# Mutating a nanobody against ribonuclease P protein

The target was the ribonuclease P protein component from Eubacteriales.

Target sequence: MIDKKKLILRKQSDFNRIYRRGYSRGSKYIVILYMKNRLDYTRVAFVASKKVGNSVERNRACRLMRESFRFLKEDIYKGYDIIFVARKSIILSGKEEVQKSMRQSLVQCNLIEKKYRENERRRD

Starting nanobody, numbered sequentially along the chain: QLQLVESGGGLVQAGGSMRLSCAASGSDDIFIMGWHRQAPGKQRELVAAIVDDLTYLDDSVKGRFTISRDNTKNTVYLQMNSLKVEDTAVYYCARKFFNRPNKPYWGQGTQVTVSS

Predicted complex (target, then binder):
Amino acid sequence: MIDKKKLILRKQSDFNRIYRRGYSRGSKYIVILYMKNRLDYTRVAFVASKKVGNSVERNRACRLMRESFRFLKEDIYKGYDIIFVARKSIILSGKEEVQKSMRQSLVQCNLIEKKYRENERRRD
Amino acid sequence: QLQLVESGGGLVQAGGSMRLSCAASGSDDIFIMGWHRQAPGKQRELVAAIVDDLTYLDDSVKGRFTISRDNTKNTVYLQMNSLKVEDTAVYYCARKFFNRPNKPYWGQGTQVTVSS
Repeated sequence: MIDKKKLILRKQSDFNRIYRRGYSRGSKYIVILYMKNRLDYTRVAFVASKKVGNSVERNRACRLMRESFRFLKEDIYKGYDIIFVARKSIILSGKEEVQKSMRQSLVQCNLIEKKYRENERRRD
Repeated sequence: QLQLVESGGGLVQAGGSMRLSCAASGSDDIFIMGWHRQAPGKQRELVAAIVDDLTYLDDSVKGRFTISRDNTKNTVYLQMNSLKVEDTAVYYCARKFFNRPNKPYWGQGTQVTVSS
């Protein structure tokens, strides 16, 4: 059986707990809501409200976030519940922009392993 | 500075309805908002939250309460239907800011009393 289902946040009580007791970080295309869980794995949700757009636009927003997460997930620390919320600006974005925004947010939240300081030196 | 002004509370019979409003002054940045309540002798508890337009409701009020926002009025609403005596409490509007400690900014509160 596929264990991937246990990696998805679905319960309303989990969302309420994260709102009440968790932290948030906003970026250009996404908002991250997060907190430590008591599991040995990280759980995620990808959400887009009607403010983002119609159903096609919301589905695209969630797909962009889901694909960005899949690219980054091996470096993301275990033991967290993370909700990725699309901002309206995401409808004018592409895969690379969302992925960069997500990585930056995760680094700033100390949720992702910093693999390589060489990229930081190139920014100098 | 941001101020939160709650209104709409009062006395209502069980089974009745009431709408609370929370107006945020000075900014249309009301992205993360919530309603909490504190019953006599109890701790303040989360009732509903809204992140952008995504809503979260406590199980005790799911199906009876709705949270929404009107960005043109910079206002968040709590629509309360099928009220029970157990819903009697002071209701507080709260706002959280991005990239800051997990500490809400609170309104002054509005009393909701549900009589049987």

All structures and binding outcomes described here were computed, not measured.

## Variant 1: L54Y and L57Y

The L54Y/L57Y variant underperformed the parent sequence, here the starting nanobody, in predicted binding. In the binder's CDR2, L54 had rested against target V47, while L57 only grazed target Q12. The variant could not be placed reliably on the target, so neither tyrosine could be singled out. Both were discarded.

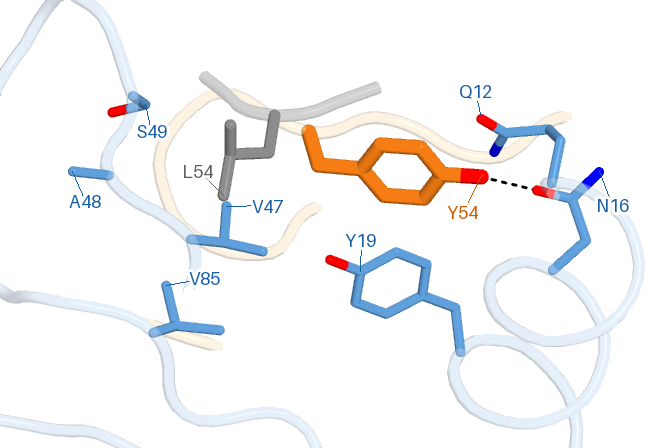
L54Y near target Q12, N16, Y19, V47, A48, S49 and V85, with the old side chain gray, the new one orange and target residues blue. Here and below, any dashes link polar atoms that lie close in one sampled model; only those that persist from model to model count as bonds in the text.

## Variant 2: G34Y

G34Y was expected to weaken binding. The backbone of this CDR1 glycine had hydrogen-bonded to target Y19, and the variant gave no dependable bound structure. A large ring may have been hard to fit where there had been no side chain at all. Glycine was retained.

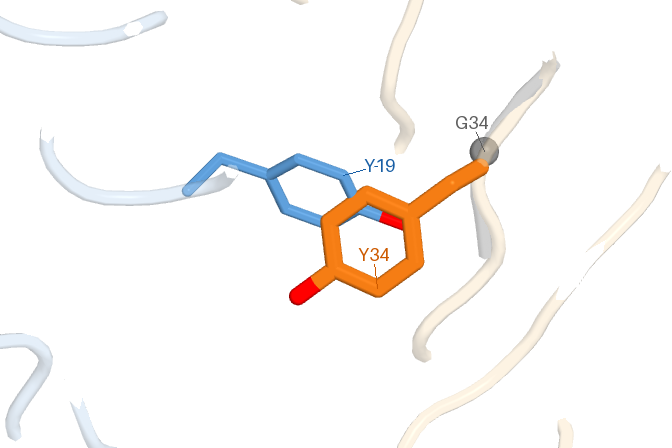
G34Y beside target Y19, with the variant laid onto the earlier design's pose.

## Variant 3: G34V, A49H and N99Y

The computed binding call for G34V, A49H and N99Y was a large loss. Binder G34 and A49 had both met target Y19, while N99 in CDR3 had lain along target S24, R25 and G26. Larger side chains plausibly crowded Y19, but the new pose was too uncertain to show this or to separate the mutations. None was kept.

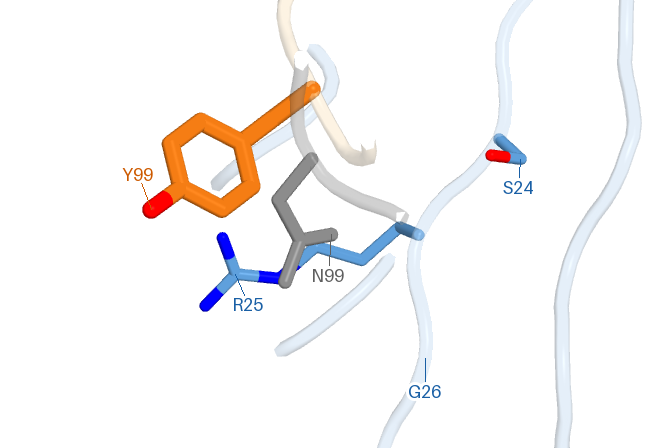
N99Y with target S24, R25 and G26.

## Variant 4: N99Y and N102D

Tried N99Y with N102D; binding to the target dropped, per model. In CDR3, Y99 kept the backbone pairing with target S24 and the packing against R25, but lost the hydrogen bond to G26. Binder N102 had hydrogen-bonded to the backbone of target R20, R21 and G22, whereas D102 found no lasting partner, and the pose shifted. Aspartate lacks asparagine's hydrogen-bond donor, which may have contributed. The parent sequence stood.

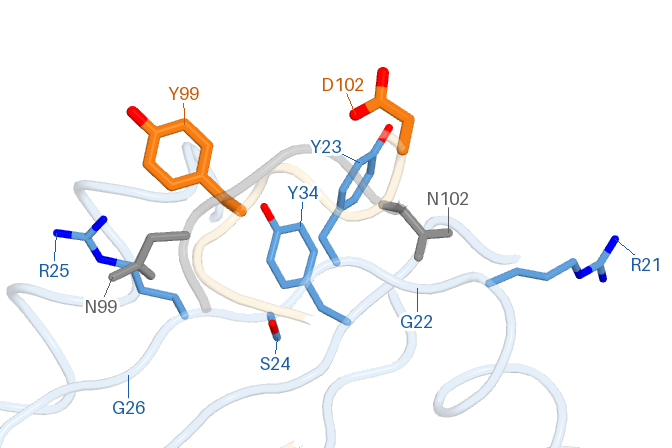
N99Y and N102D near target R21 through G26 and target Y34.

## Variant 5: N99E

The N99E variant's predicted binding paralleled that of the parent sequence. E99 gave up the hydrogen bonds to target S24 and G26 and merely brushed R25. The binder shifted, so that its V51 and Y56 lay against target Y19 in place of I32 and L46. These new contacts may have offset the losses. N99E was not adopted.

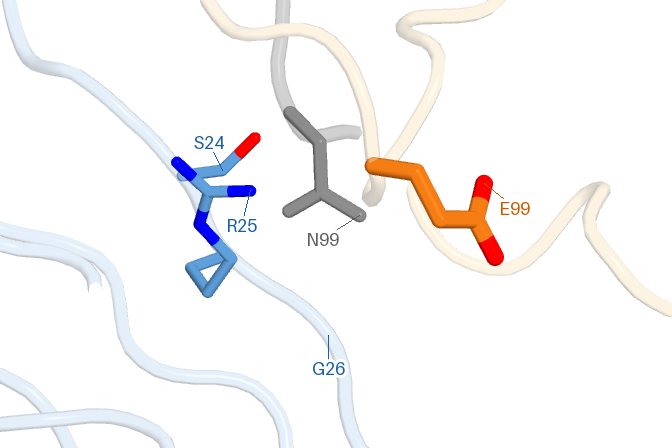
N99E with target S24, R25 and G26.

## Variant 6: I30D, F98Y and R100Q

I30D, F98Y and R100Q together were expected to improve binding. In CDR3, Y98 covered target G26 and V31 as phenylalanine had, and binder positions 30 and 100 had no persistent contact before or after. Elsewhere, binder D52 exchanged its hydrogen bond to target S49 and its packing against K51 for a salt bridge with R87. Binder Y56 gained a hydrogen bond to target N16, and binder F31 left target V31.

A more negative binder may have suited this lysine- and arginine-rich target, though no mutation was tested alone. All three entered the parent sequence.

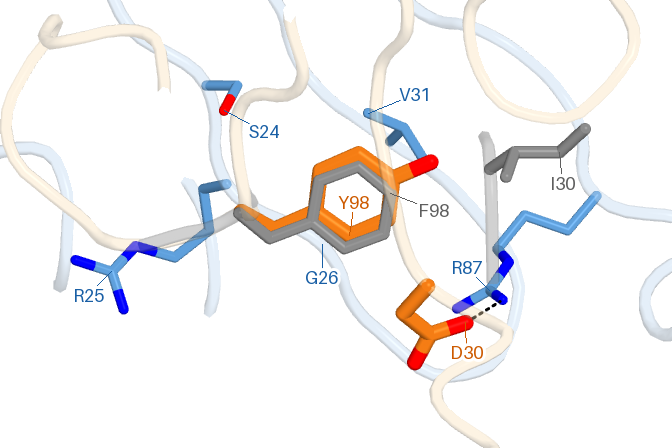
F98Y and I30D with target S24, R25, G26, V31 and R87.

## Variant 7: V51L, D58T and F97W

The modelled binding call for V51L, D58T and F97W was a large loss. In CDR2, L51 kept valine's contact with target F15 but not with L33, and T58 lost a faint contact with target N16. W97 in CDR3 still only skimmed target S24. Binder D52, D53 and L54 lost contacts with target R87, K51 and V47, respectively, suggesting a disturbed CDR2 that gains around F15 and Y19 did not make up for. The set was dropped.

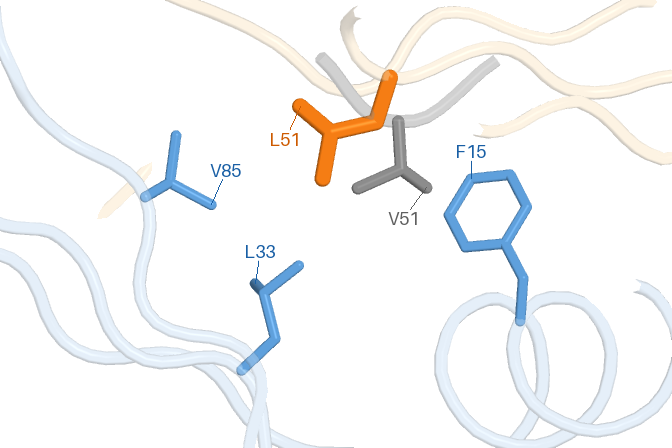
V51L with target F15, L33 and V85, with the old binder laid onto the new pose.

## Variant 8: Y56F

Tried Y56F; binding to the target fell, per model. This CDR2 tyrosine had lain against target Q12, F15 and N16 and hydrogen-bonded to N16. Phenylalanine instead met target F15, Y19 and L33, and binder V51 lost touch with F15. In this background, the new hydrophobic packing apparently did not repay the loss of the hydroxyl. Y56 stayed in the parent sequence.

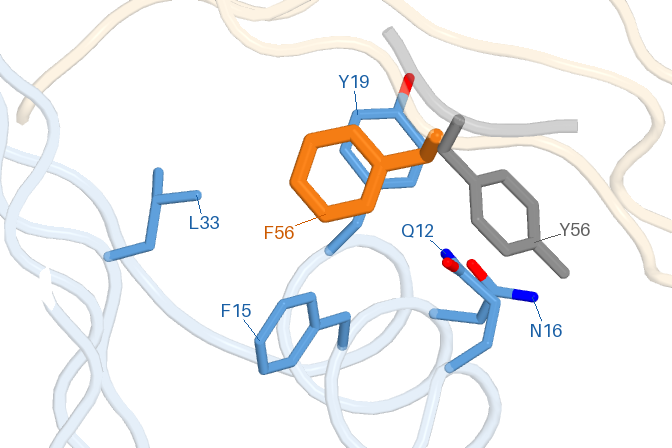
Y56F among target Q12, F15, N16, Y19 and L33.

## Variant 9: L57G

The L57G variant underperformed the parent sequence in modelled binding. L57 had made no consistent contact, and glycine added a backbone hydrogen bond to target N16. However, binder L46, V51 and Y56 lost their packing against target N16, F15 and Q12, respectively. The new bond seemed to cost too much of the surrounding fit, and the parent sequence was unchanged.

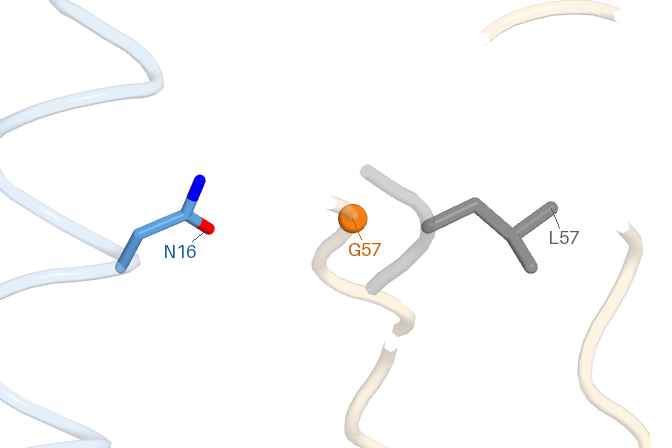
L57G beside target N16.

## Variant 10: I32L

I32L was expected to weaken binding sharply. Both isomers rested against target Y19 from CDR1, but in the variant binder N102 lost its hydrogen bond to the target G22 backbone and its contact with Y23. Moving the side-chain branch may have altered how CDR3 was supported, although the local contacts did not explain so large a drop. I32 was kept.

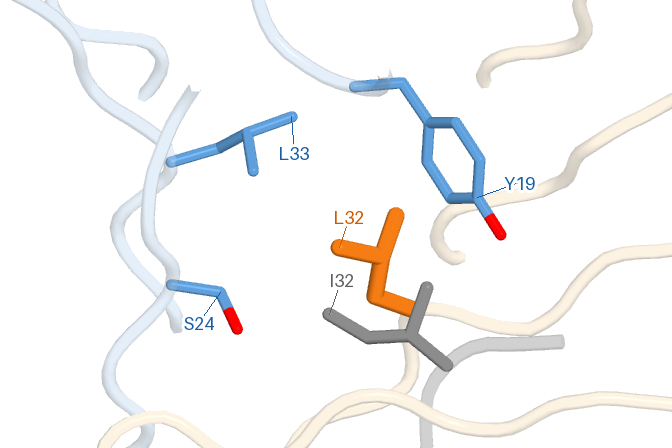
I32L with target Y19, S24 and L33.

## Variant 11: D52E and Y56F

The predicted binding call for D52E with Y56F was a gain. In CDR2, D52 had offered only a salt bridge to target R87. E52 kept it, added one to target K51, lay along V31, V85 and R87, and hydrogen-bonded through its backbone to S49. Binder F56 touched only target F15, which binder V51 again left.

Because Y56F alone had been unfavorable in the same parent sequence, the gain pointed to D52E. Its extra methylene probably provided both reach toward the positive charges and surface for packing. Both mutations were carried forward.

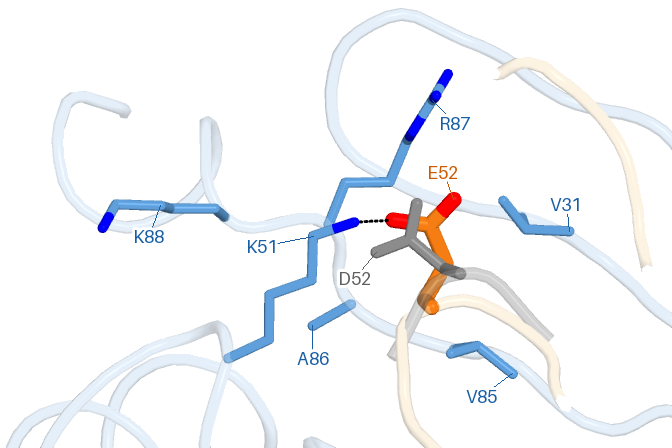
D52E among target V31, K51, V85, A86, R87 and K88.

## Variant 12: D53Q, F56N and Y98I

Tried D53Q, F56N and Y98I; modelled binding dropped. Q53 still leaned on target K51, but binder E52 lost its salt bridge to that lysine. N56 traded ring packing against target F15 for a hydrogen bond to N16. I98 kept target V31 and met S24 and R25 instead of G26. Losing aromatic surface or negative charge could each have mattered, and none of the mutations was retained.

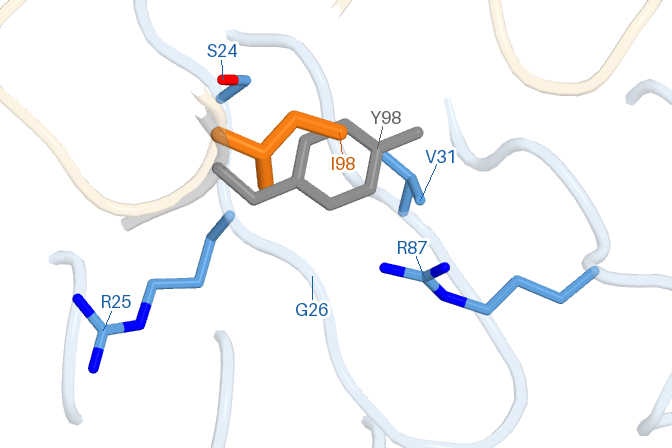
Y98I with target S24, R25, G26, V31 and R87.

## Variant 13: F56D

The F56D variant's predicted binding fell far short of the parent sequence's. Aspartate hydrogen-bonded to target Q12 but abandoned F15, and binder N102 lost its packing against target G22. In line with the variant containing F56N, this suggested that a small polar side chain could not replace a ring against the target's exposed phenylalanine. F56 remained.

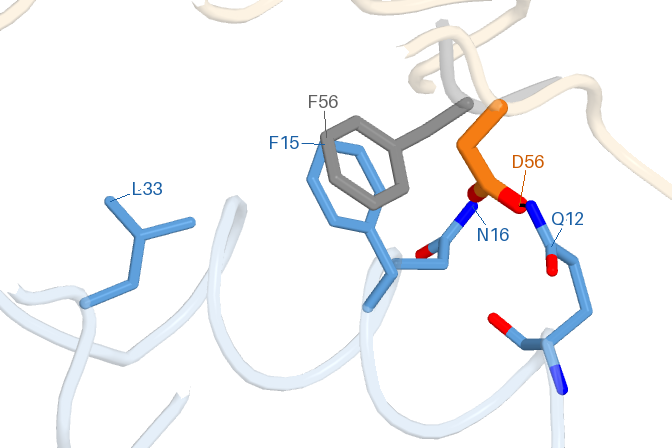
F56D with target Q12, F15, N16 and L33.

## Variant 14: L54F

L54F was expected to improve binding. Leucine had touched target V47, S49 and V85, whereas phenylalanine spanned V47 on a strand and F15 on a helix. Nearby, binder F56 gained contacts with target Y19 and L33, so the rings appeared to fill this hydrophobic patch together. L54F joined the parent sequence. The result also suggested that the loss in variant 1 involved the tyrosine hydroxyl, L57Y or the different background, more than ring size at position 54.

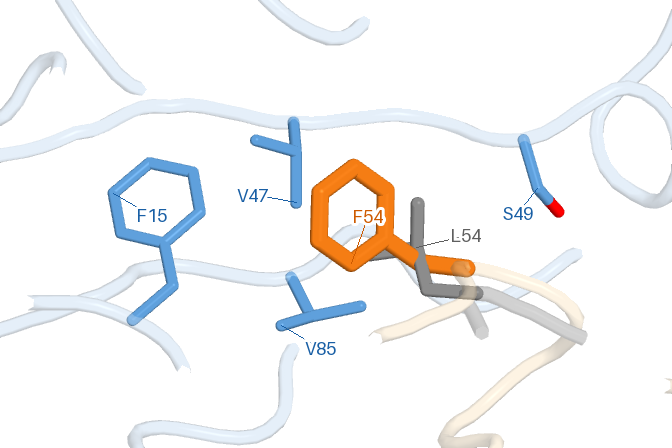
L54F with target F15, V47, S49 and V85.

## Variant 15: L57G

The computed binding call for L57G in this parent sequence was a gain. The L57 backbone already hydrogen-bonded to target N16, and that of glycine reached Q12 as well. Binder I32, H36 and F56 gained packing against target L33, Y19 and N16, respectively, while binder L46 left target R20 and F56 left L33.

The same mutation had been unfavorable in variant 9. With E52, F54 and F56 now in place, glycine's flexibility may have let CDR2 settle against the target helix without loosening its neighbors. L57G was kept.

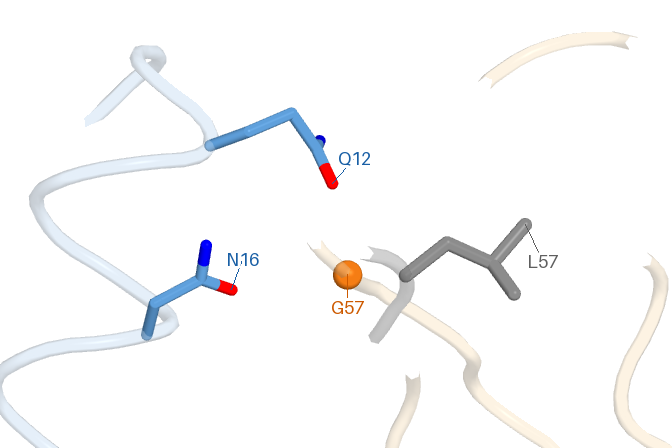
L57G beside target Q12 and N16.

## Variant 16: A49K and K96Y

Tried A49K with K96Y; binding dropped steeply, per model. K49 replaced alanine's packing against target Y19 with a hydrogen bond to its backbone. In CDR3, K96 had lain along Y19 and bonded to the backbone of target Y19 and R20, but Y96 held no stable contact. The pose moved, and binder I32 lost target Y19 and L33. Disruption around Y19 was the likely cause, though the mutations' shares were unresolved. Both were discarded.

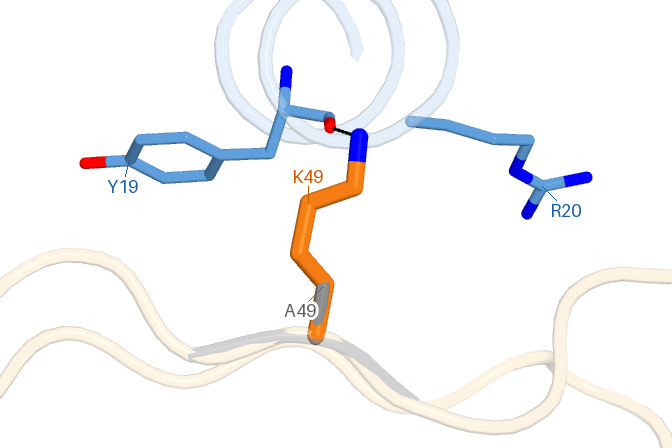
A49K near target Y19 and R20, with the old binder laid onto the new pose.

## Variant 17: E52F and K96V

The E52F/K96V variant greatly underperformed the parent sequence in predicted binding. Phenylalanine could not supply E52's salt bridges to target K51 and R87, nor valine K96's hydrogen bonds to the backbone of target Y19 and R20. Either loss may have been costly, but no trustworthy pose emerged to distinguish them. E52 and K96 stayed.

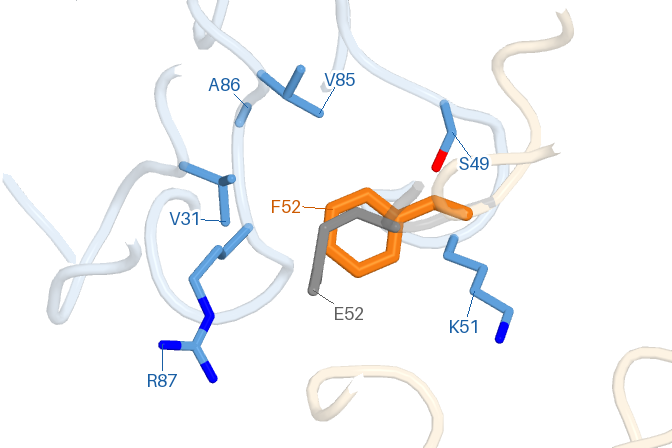
E52F with target V31, S49, K51, V85, A86 and R87.

## Variant 18: N99D

N99D was expected to leave binding about as it was. D99 preserved the backbone pairing with target S24, the packing against R25 and the hydrogen bond to the G26 backbone, and added a salt bridge to R25. That bridge brought no clear benefit, perhaps because pairing charges costs them favorable contact with water. N99 was retained.

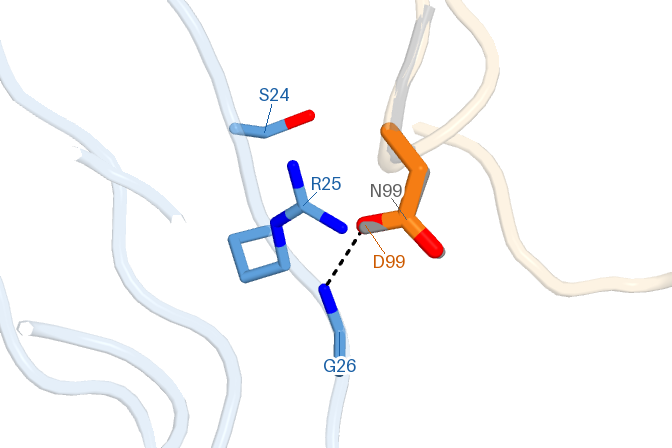
N99D with target S24, R25 and G26.

## The resulting design

The best design was variant 15, which carried I30D, D52E, L54F, Y56F, L57G, F98Y and R100Q. It was predicted to bind far better than the starting nanobody, and its interface was modelled with confidence.

Final sequence: QLQLVESGGGLVQAGGSMRLSCAASGSDDDFIMGWHRQAPGKQRELVAAIVEDFTFGDDSVKGRFTISRDNTKNTVYLQMNSLKVEDTAVYYCARKFYNQPNKPYWGQGTQVTVSS

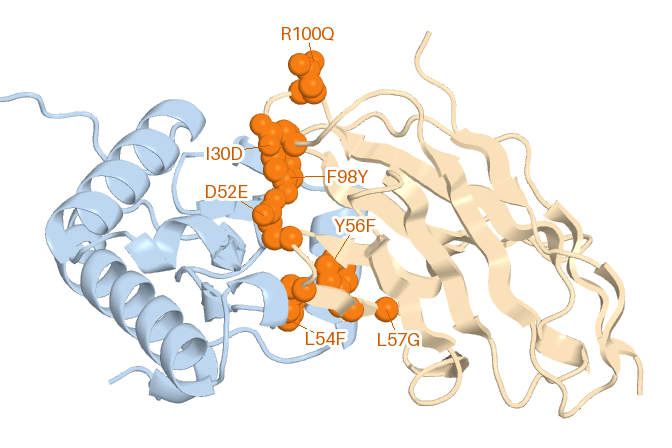
The whole final complex, with the target pale blue, the binder pale orange and side chains that differ from the start as orange spheres.

## What this target wants from a binder

The predictions favored a CDR2 that combined aromatic packing with a long acidic side chain. Phenylalanines at binder 54 and 56 covered the patch formed by target F15, Y19 and V47, while glutamate at 52 reached target K51 and R87. Glycine at binder 57, bonding through its backbone to target Q12 and N16, helped only in the background that held those residues.

Around target Y19, the predictions favored keeping binder I32, the small G34 and A49, and K96 as a donor to the target backbone, with framework H36 and L46 alongside. In CDR3, the best design had an aromatic residue at 98 against target G26 and V31, and asparagine at 102 bonded to the target R20 backbone, though neither was tested alone. Binder position 99 accepted aspartate or glutamate without a predicted gain.

The changes to avoid, according to the predictions, were small polar residues at binder 56, added bulk around target Y19, leucine at binder 32, and combinations that stripped the charge from binder 52 or 96.